User: A single tyrosine sits on a helix of my target, a helix-turn-helix protein from Desulfovibrio, and a nanobody is modelled against the surface around it.

The target is: MAEKRNKSDAFGTVLRIYRQERNLMQEQLSERVDVVRSFICTLESGKKQPSLDMVFRLAAALGVKPGELVDAVAARLAK

The starting nanobody is: QVQLQESGGGLVQPGGSLRLSCAASGTPVSLLIVGWYRQAPGKERELVASILMYDRIKYAESVEGRFTISRDNVKNTLYLQMNSLKPEDTAMYYCRDLLEDSWGQGTQVTVSS

Folding the sequences together gives this model.
Amino acid sequence: MAEKRNKSDAFGTVLRIYRQERNLMQEQLSERVDVVRSFICTLESGKKQPSLDMVFRLAAALGVKPGELVDAVAARLAK
Amino acid sequence: QVQLQESGGGLVQPGGSLRLSCAASGTPVSLLIVGWYRQAPGKERELVASILMYDRIKYAESVEGRFTISRDNVKNTLYLQMNSLKPEDTAMYYCRDLLEDSWGQGTQVTVSS
Repeated sequence: MAEKRNKSDAFGTVLRIYRQERNLMQEQLSERVDVVRSFICTLESGKKQPSLDMVFRLAAALGVKPGELVDAVAARLAK
Repeated sequence: QVQLQESGGGLVQPGGSLRLSCAASGTPVSLLIVGWYRQAPGKERELVASILMYDRIKYAESVEGRFTISRDNVKNTLYLQMNSLKPEDTAMYYCRDLLEDSWGQGTQVTVSS
């Protein structure tokens, strides 16, 4: 049985990829969604799952639809 | 496990063109989030182009308008079309699966007169 990846790790990977594609530092993204920088770091490291509200806010800050982030998470988990 | 194999590099004169290929096995190319990177001697690897979900594409400023990233779902291959090549494009080019953080072996592109 292949090792199961959890959704927090997958979301963290996706968030980092999309943030870096936009050329944003963690601090800049945190400012856009009104959280402290360490919260973005915690999400990207996979230590905490974002709420649905946070997913929507992060997607808006990144200029993408929330479904794009969720589909990228699904693609990560399917591997 | 996804495996990536680059090809298509070579020696070309300034102003010339090359098409790099990244053959993927182990998963459909349509499910990949891929970046092309390059590394010139004495420099760090730098992003050249990426293709994310829904074909969201980004190019480095230095290559925009000259390079085009694309997918071929039938051949399960990703391409980087490089036009109007310059000597500063000389580098080892790598494709990278961004979701798995895995790299191909690289293909050398040399642009010189």

How should I read the trials?

Model: Structures and changes in binding all come from a prediction model's view of each variant's interface, so nothing here is measured. Numbering is sequential along each chain, with no antibody scheme. Each mutation is made in the nanobody and compared with the reference, the best design so far.

User: In CDR3, D97 forms a salt bridge with target K79. Is binding enhanced by D97V?

Model: No, predicted binding is greatly diminished. The variant has no reliable placement on the target. Valine cannot pair with lysine, so the lost charge is a likely cause.

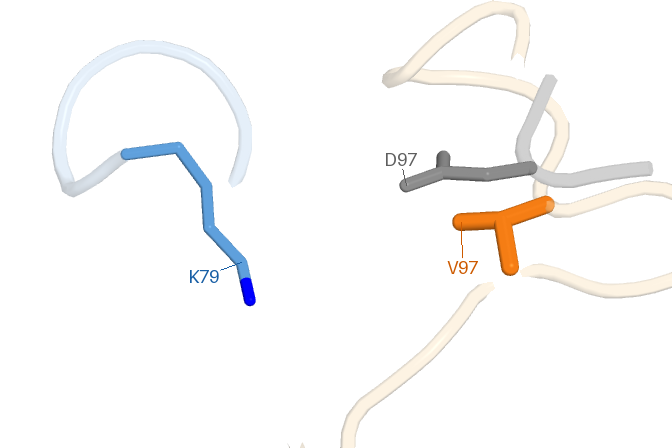
D97V near target K79, with the old side chain gray, the new one orange and target residues blue. Dashes in these pictures mark polar contacts in a single prediction; a bond that most other predictions lack is treated as absent in the text.

User: K58 in CDR2 lies against target E21 and hydrogen-bonds to its backbone and to N23. Up, down or flat for K58A?

Model: Down, in the prediction. Alanine still touches E21 but makes neither bond. This polar edge of the site probably prefers a polar partner.

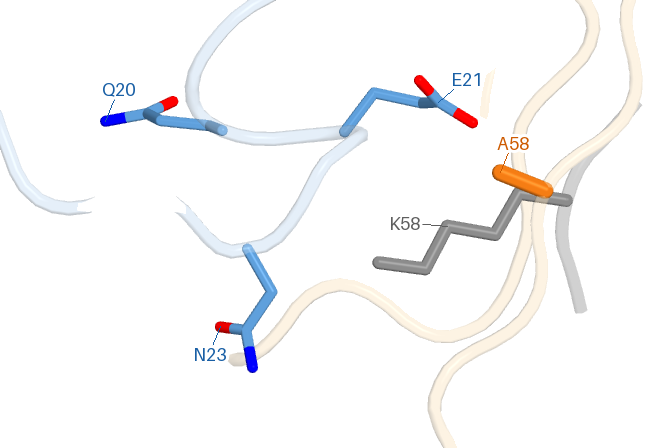
K58A with target Q20, E21 and N23.

User: L32 in CDR1 only grazes target K79. Should we expect L32Y to improve the binder?

Model: Yes, improvement is expected, and this becomes the reference. Y32 rests on target A75, while binder S30 gains a backbone hydrogen bond to K79 and L99 packs against that lysine. The larger ring may help seat both loops at the helix end.

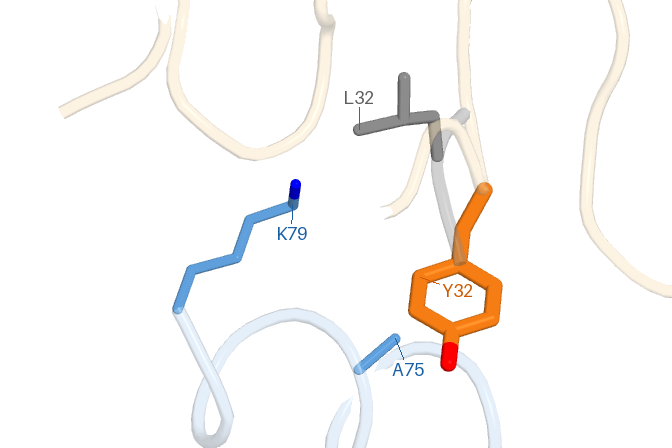
L32Y with target A75 and K79.

User: M53 in CDR2 packs against target E68, D71 and A72, and its backbone hydrogen-bonds to Y18. Does M53Y gain or lose affinity?

Model: It loses a great deal of predicted affinity. Tyrosine keeps the Y18 bond and touches D71 and A72, but leaves E68. A rigid ring probably fits this space less well than flexible methionine.

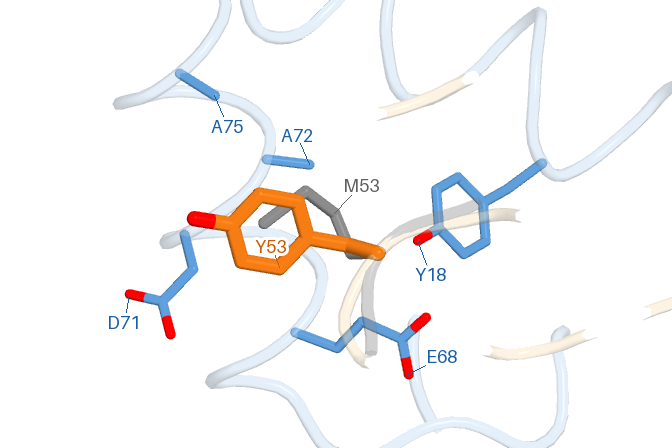
M53Y with target Y18, E68, D71 and A72.

User: S50 in CDR2 just brushes target E21. Would ordering S50N give me a better binder?

Model: No, an equivalent one by prediction, so serine stays. Asparagine also only brushes E21, which suggests that neither contributes much.

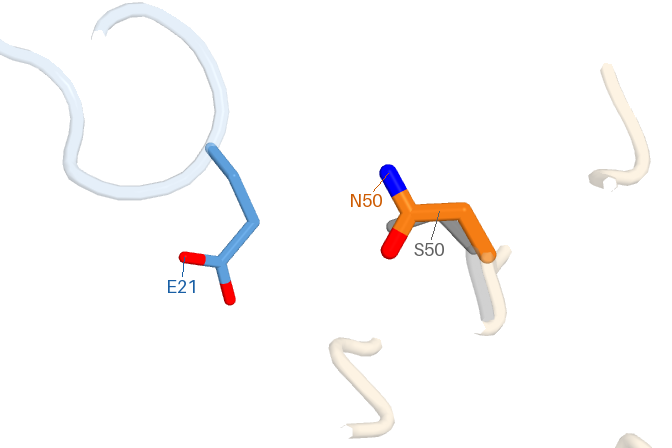
S50N beside target E21.

User: L98 in CDR3 sits against target I17. Does L98Q enhance binding?

Model: No, modelled binding is sharply diminished. Glutamine still reaches I17, but its polar amide is probably a poor partner for that hydrocarbon side chain.

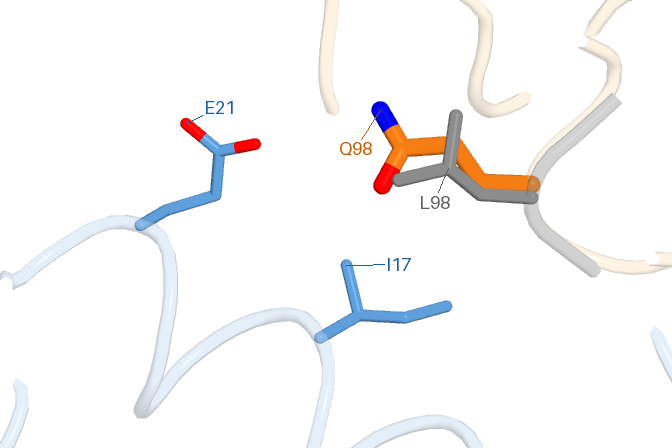
L98Q with target I17 and E21.

User: In the reference, K58 packs against target E21 and bonds to its backbone. Is K58H up, down or flat?

Model: Flat, as computed, and lysine is kept. Histidine hardly touches E21, so the backbone bond seems dispensable here. Its polarity may be why it does better than alanine, though the contacts don't show this.

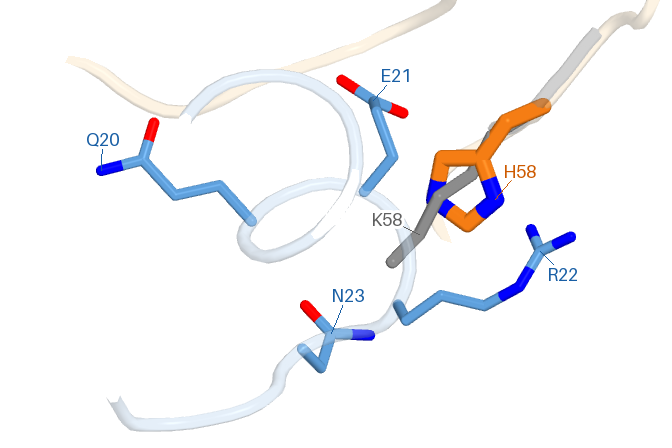
K58H with target E21, R22 and N23.

User: E100 in CDR3 leans on target K79. If we introduce E100D, should the binder improve?

Model: Yes, improvement is expected, and D100 joins Y32 in the reference. The shorter aspartate keeps the negative charge but makes only glancing contact with K79. The contacts don't explain the gain.

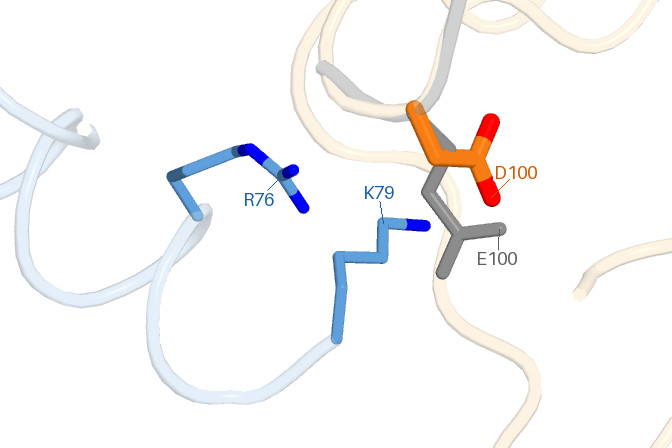
E100D with target R76 and K79.

User: M53 still bonds to target Y18 and packs against E68, D71 and A72. Does M53I gain or lose affinity?

Model: It loses affinity in the model, though isoleucine keeps all those contacts. The difference may lie in shape, since isoleucine branches next to the backbone and adapts less readily than methionine.

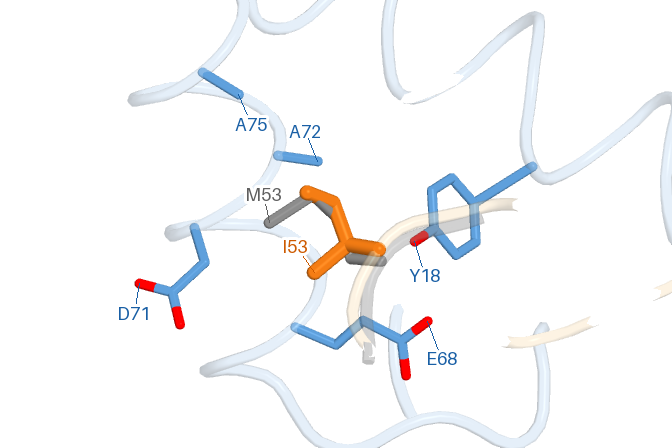
M53I with target Y18, E68, D71 and A72.

User: Y54 in CDR2 lies over target E68 and D71 and hydrogen-bonds to D71. Would Y54G be a better binder to order?

Model: No, it is predicted to be much worse. Glycine holds no lasting contact, and binder S30 loses its bond to K79, although D100 gains a salt bridge with target R76. The tyrosine probably anchors CDR2 on this helix.

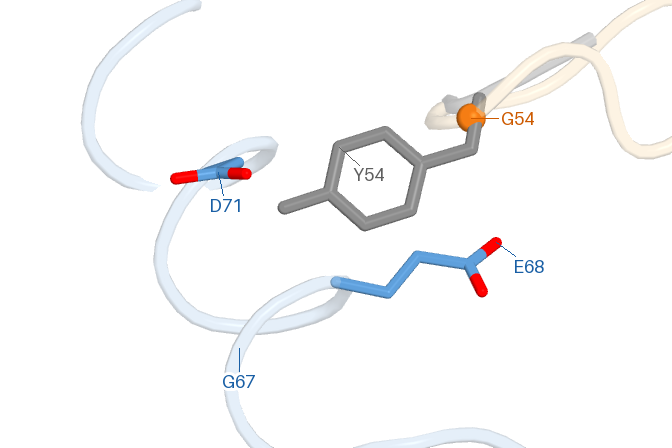
Y54G with target G67, E68 and D71.

User: S30 in CDR1 hydrogen-bonds to target K79 through its backbone. Is binding enhanced by S30R?

Model: No, predicted binding is essentially unaltered, and serine stays. Arginine makes the same backbone bond, which presumably explains why the side chain matters so little.

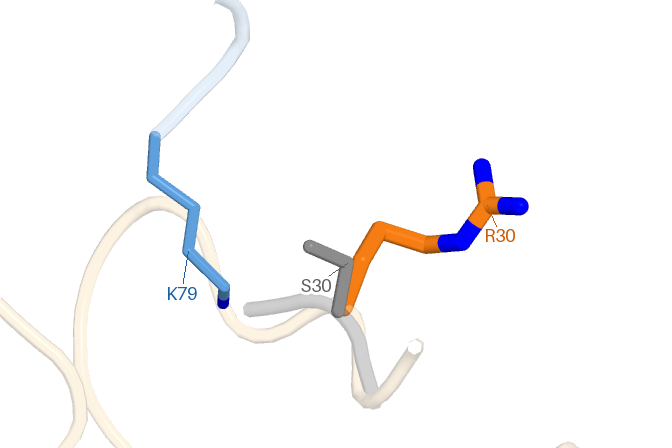
S30R beside target K79.

User: M53G removes the side chain lying against target E68, D71 and A72, next to the backbone bond with Y18. Up, down or flat?

Model: Far down, by prediction. Glycine only skims Y18 and E68, and binder R56 leaves target V64. Binder Y32 picks up contacts with E68, D71 and A72, but apparently cannot replace methionine's packing.

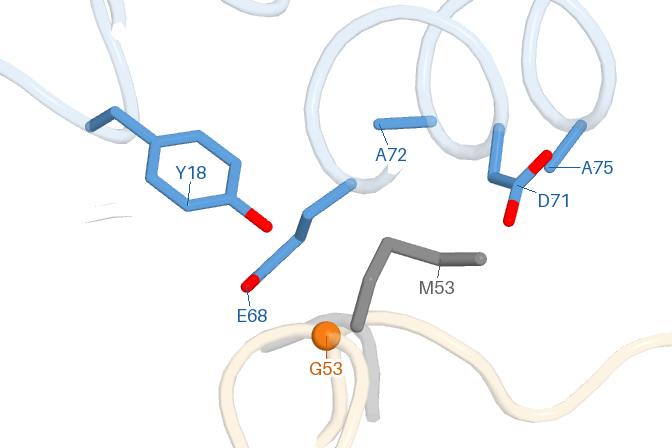
M53G with target Y18, E68, D71 and A72.

User: D55 in CDR2 has no persistent contact with the target. Should we expect D55G to improve the binder?

Model: Yes, improvement is expected, so the reference now carries Y32, G55 and D100. Glycine makes no steady contact either, but other binder residues shift. I33 packs against target Y18, Y54 gains a backbone bond to E68, and R56 trades V64 and its E68 salt bridge for a salt bridge with E21. Glycine may let the loop turn more comfortably, and removing a negative charge near an acidic surface could also help.

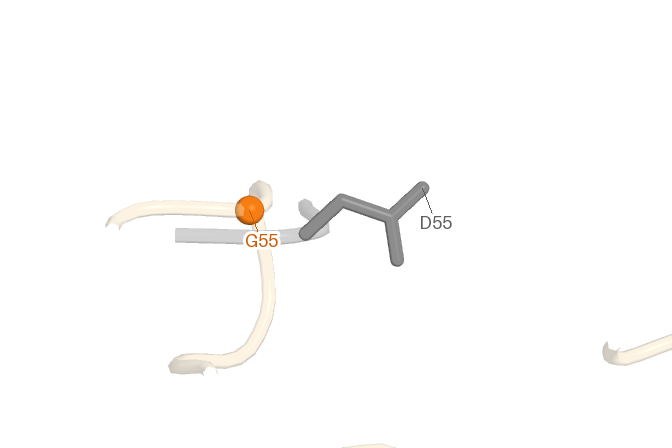
D55G, with no target residue close enough to be drawn.

User: K58 now lies against target E21, bonding to its backbone and to N23. Does K58F gain or lose affinity?

Model: It loses heavily in predicted affinity. Phenylalanine scarcely touches E21. Binder S50 gains a hydrogen bond to E21, but R56 loses its E21 salt bridge and R22 packing, and Y54 leaves G67. A bulky nonpolar ring seems to unsettle the loop at this polar edge.

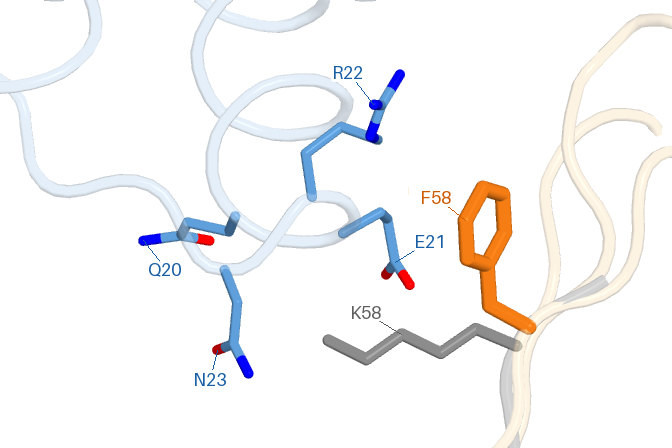
K58F with target E21, R22 and N23.

User: L98 still rests on target I17. Would ordering L98T get me a better binder?

Model: No, a far worse one according to the model, which finds no convincing way to dock it. Together with the glutamine result, this suggests that I17 needs a sizeable hydrophobic partner.

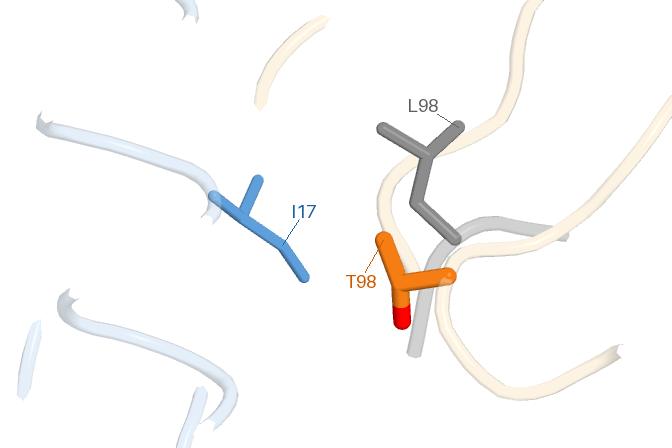
L98T laid onto the earlier design's pose, beside target I17.

User: With G55 in place, M53 keeps its Y18 bond and its packing against target E68, D71 and A72. Does M53G enhance binding in this setting?

Model: No, computed binding is again strongly diminished. The backbone bond survives this time, but the packing goes, and binder R56 loses hydrogen bonds to the backbone of target L62 and G63. Binder Y32 gains contact with A72. The Y18 bond alone appears insufficient.

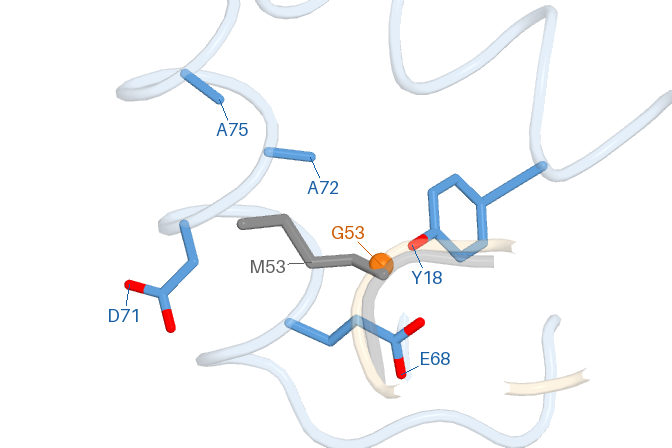
M53G in the G55 reference, with target Y18, E68, D71 and A72.

User: Y54 now covers target G67, E68 and D71, with a hydrogen bond to each. Up, down or flat for Y54R?

Model: Steeply down, in the model. Arginine touches E68 and forms a salt bridge with D71, but loses G67, while binder R56 loses its contacts with target R22 and L62. Matching the charge apparently cannot replace a flat ring that both packs and hydrogen-bonds.

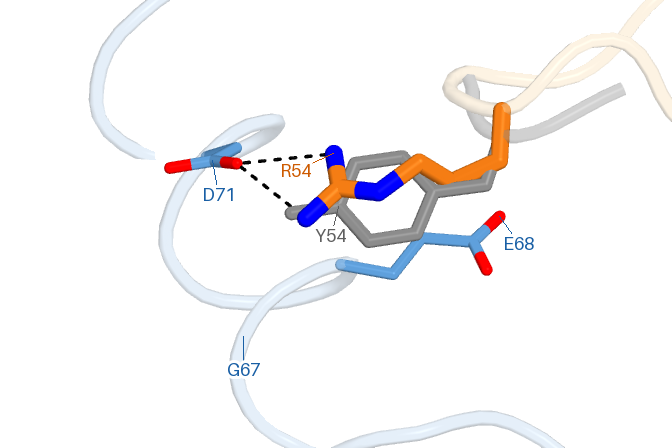
Y54R with target G67, E68 and D71.

User: I33 in CDR1 packs against target Y18. If we introduce I33Y, should the binder improve?

Model: No, expect a large decline. No dependable complex is predicted, so the cause is uncertain, but the ring may be too big for the space beside Y18.

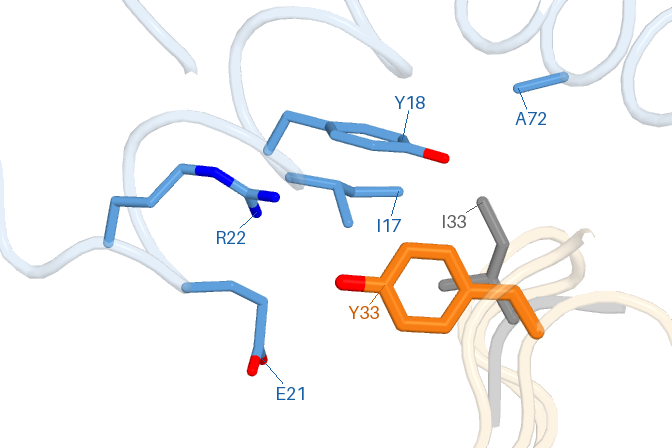
I33Y with target I17, Y18 and E21.

User: Which design comes out best, and what does this target want?

Model: The best carries L32Y, D55G and E100D. Its interface is confidently modelled, and its predicted binding is far better than that of the start.

Its sequence is: QVQLQESGGGLVQPGGSLRLSCAASGTPVSLYIVGWYRQAPGKERELVASILMYGRIKYAESVEGRFTISRDNVKNTLYLQMNSLKPEDTAMYYCRDLLDDSWGQGTQVTVSS

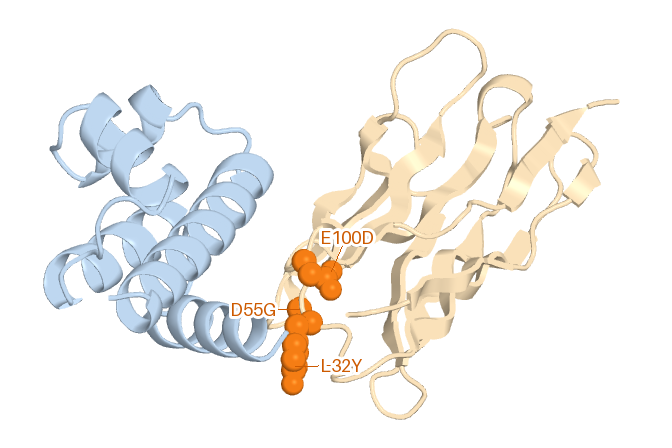
The final complex, with the target pale blue, the binder pale orange and side chains that differ from the start as orange spheres.

The predictions favor hydrophobic side chains of the right shape in the middle of the site: binder L98 against target I17, I33 against Y18, and flexible M53 against E68, D71 and A72. They favor tyrosine at binder position 54, over target G67, E68 and D71, and at 32, against A75.

Around the edge, they favor an acidic residue at binder 97 for target K79, aspartate over glutamate at 100, and lysine or possibly histidine at 58 near E21. Glycine at 55 helps without touching the target, while positions 30 and 50 tolerate the mutations tried.

They disfavor polar replacements at 98, aromatic rings at 33 and 53, isoleucine or glycine at 53, and alanine or phenylalanine at 58. They also argue against giving up the charge at 97 or the tyrosine at 54, even for a new salt bridge.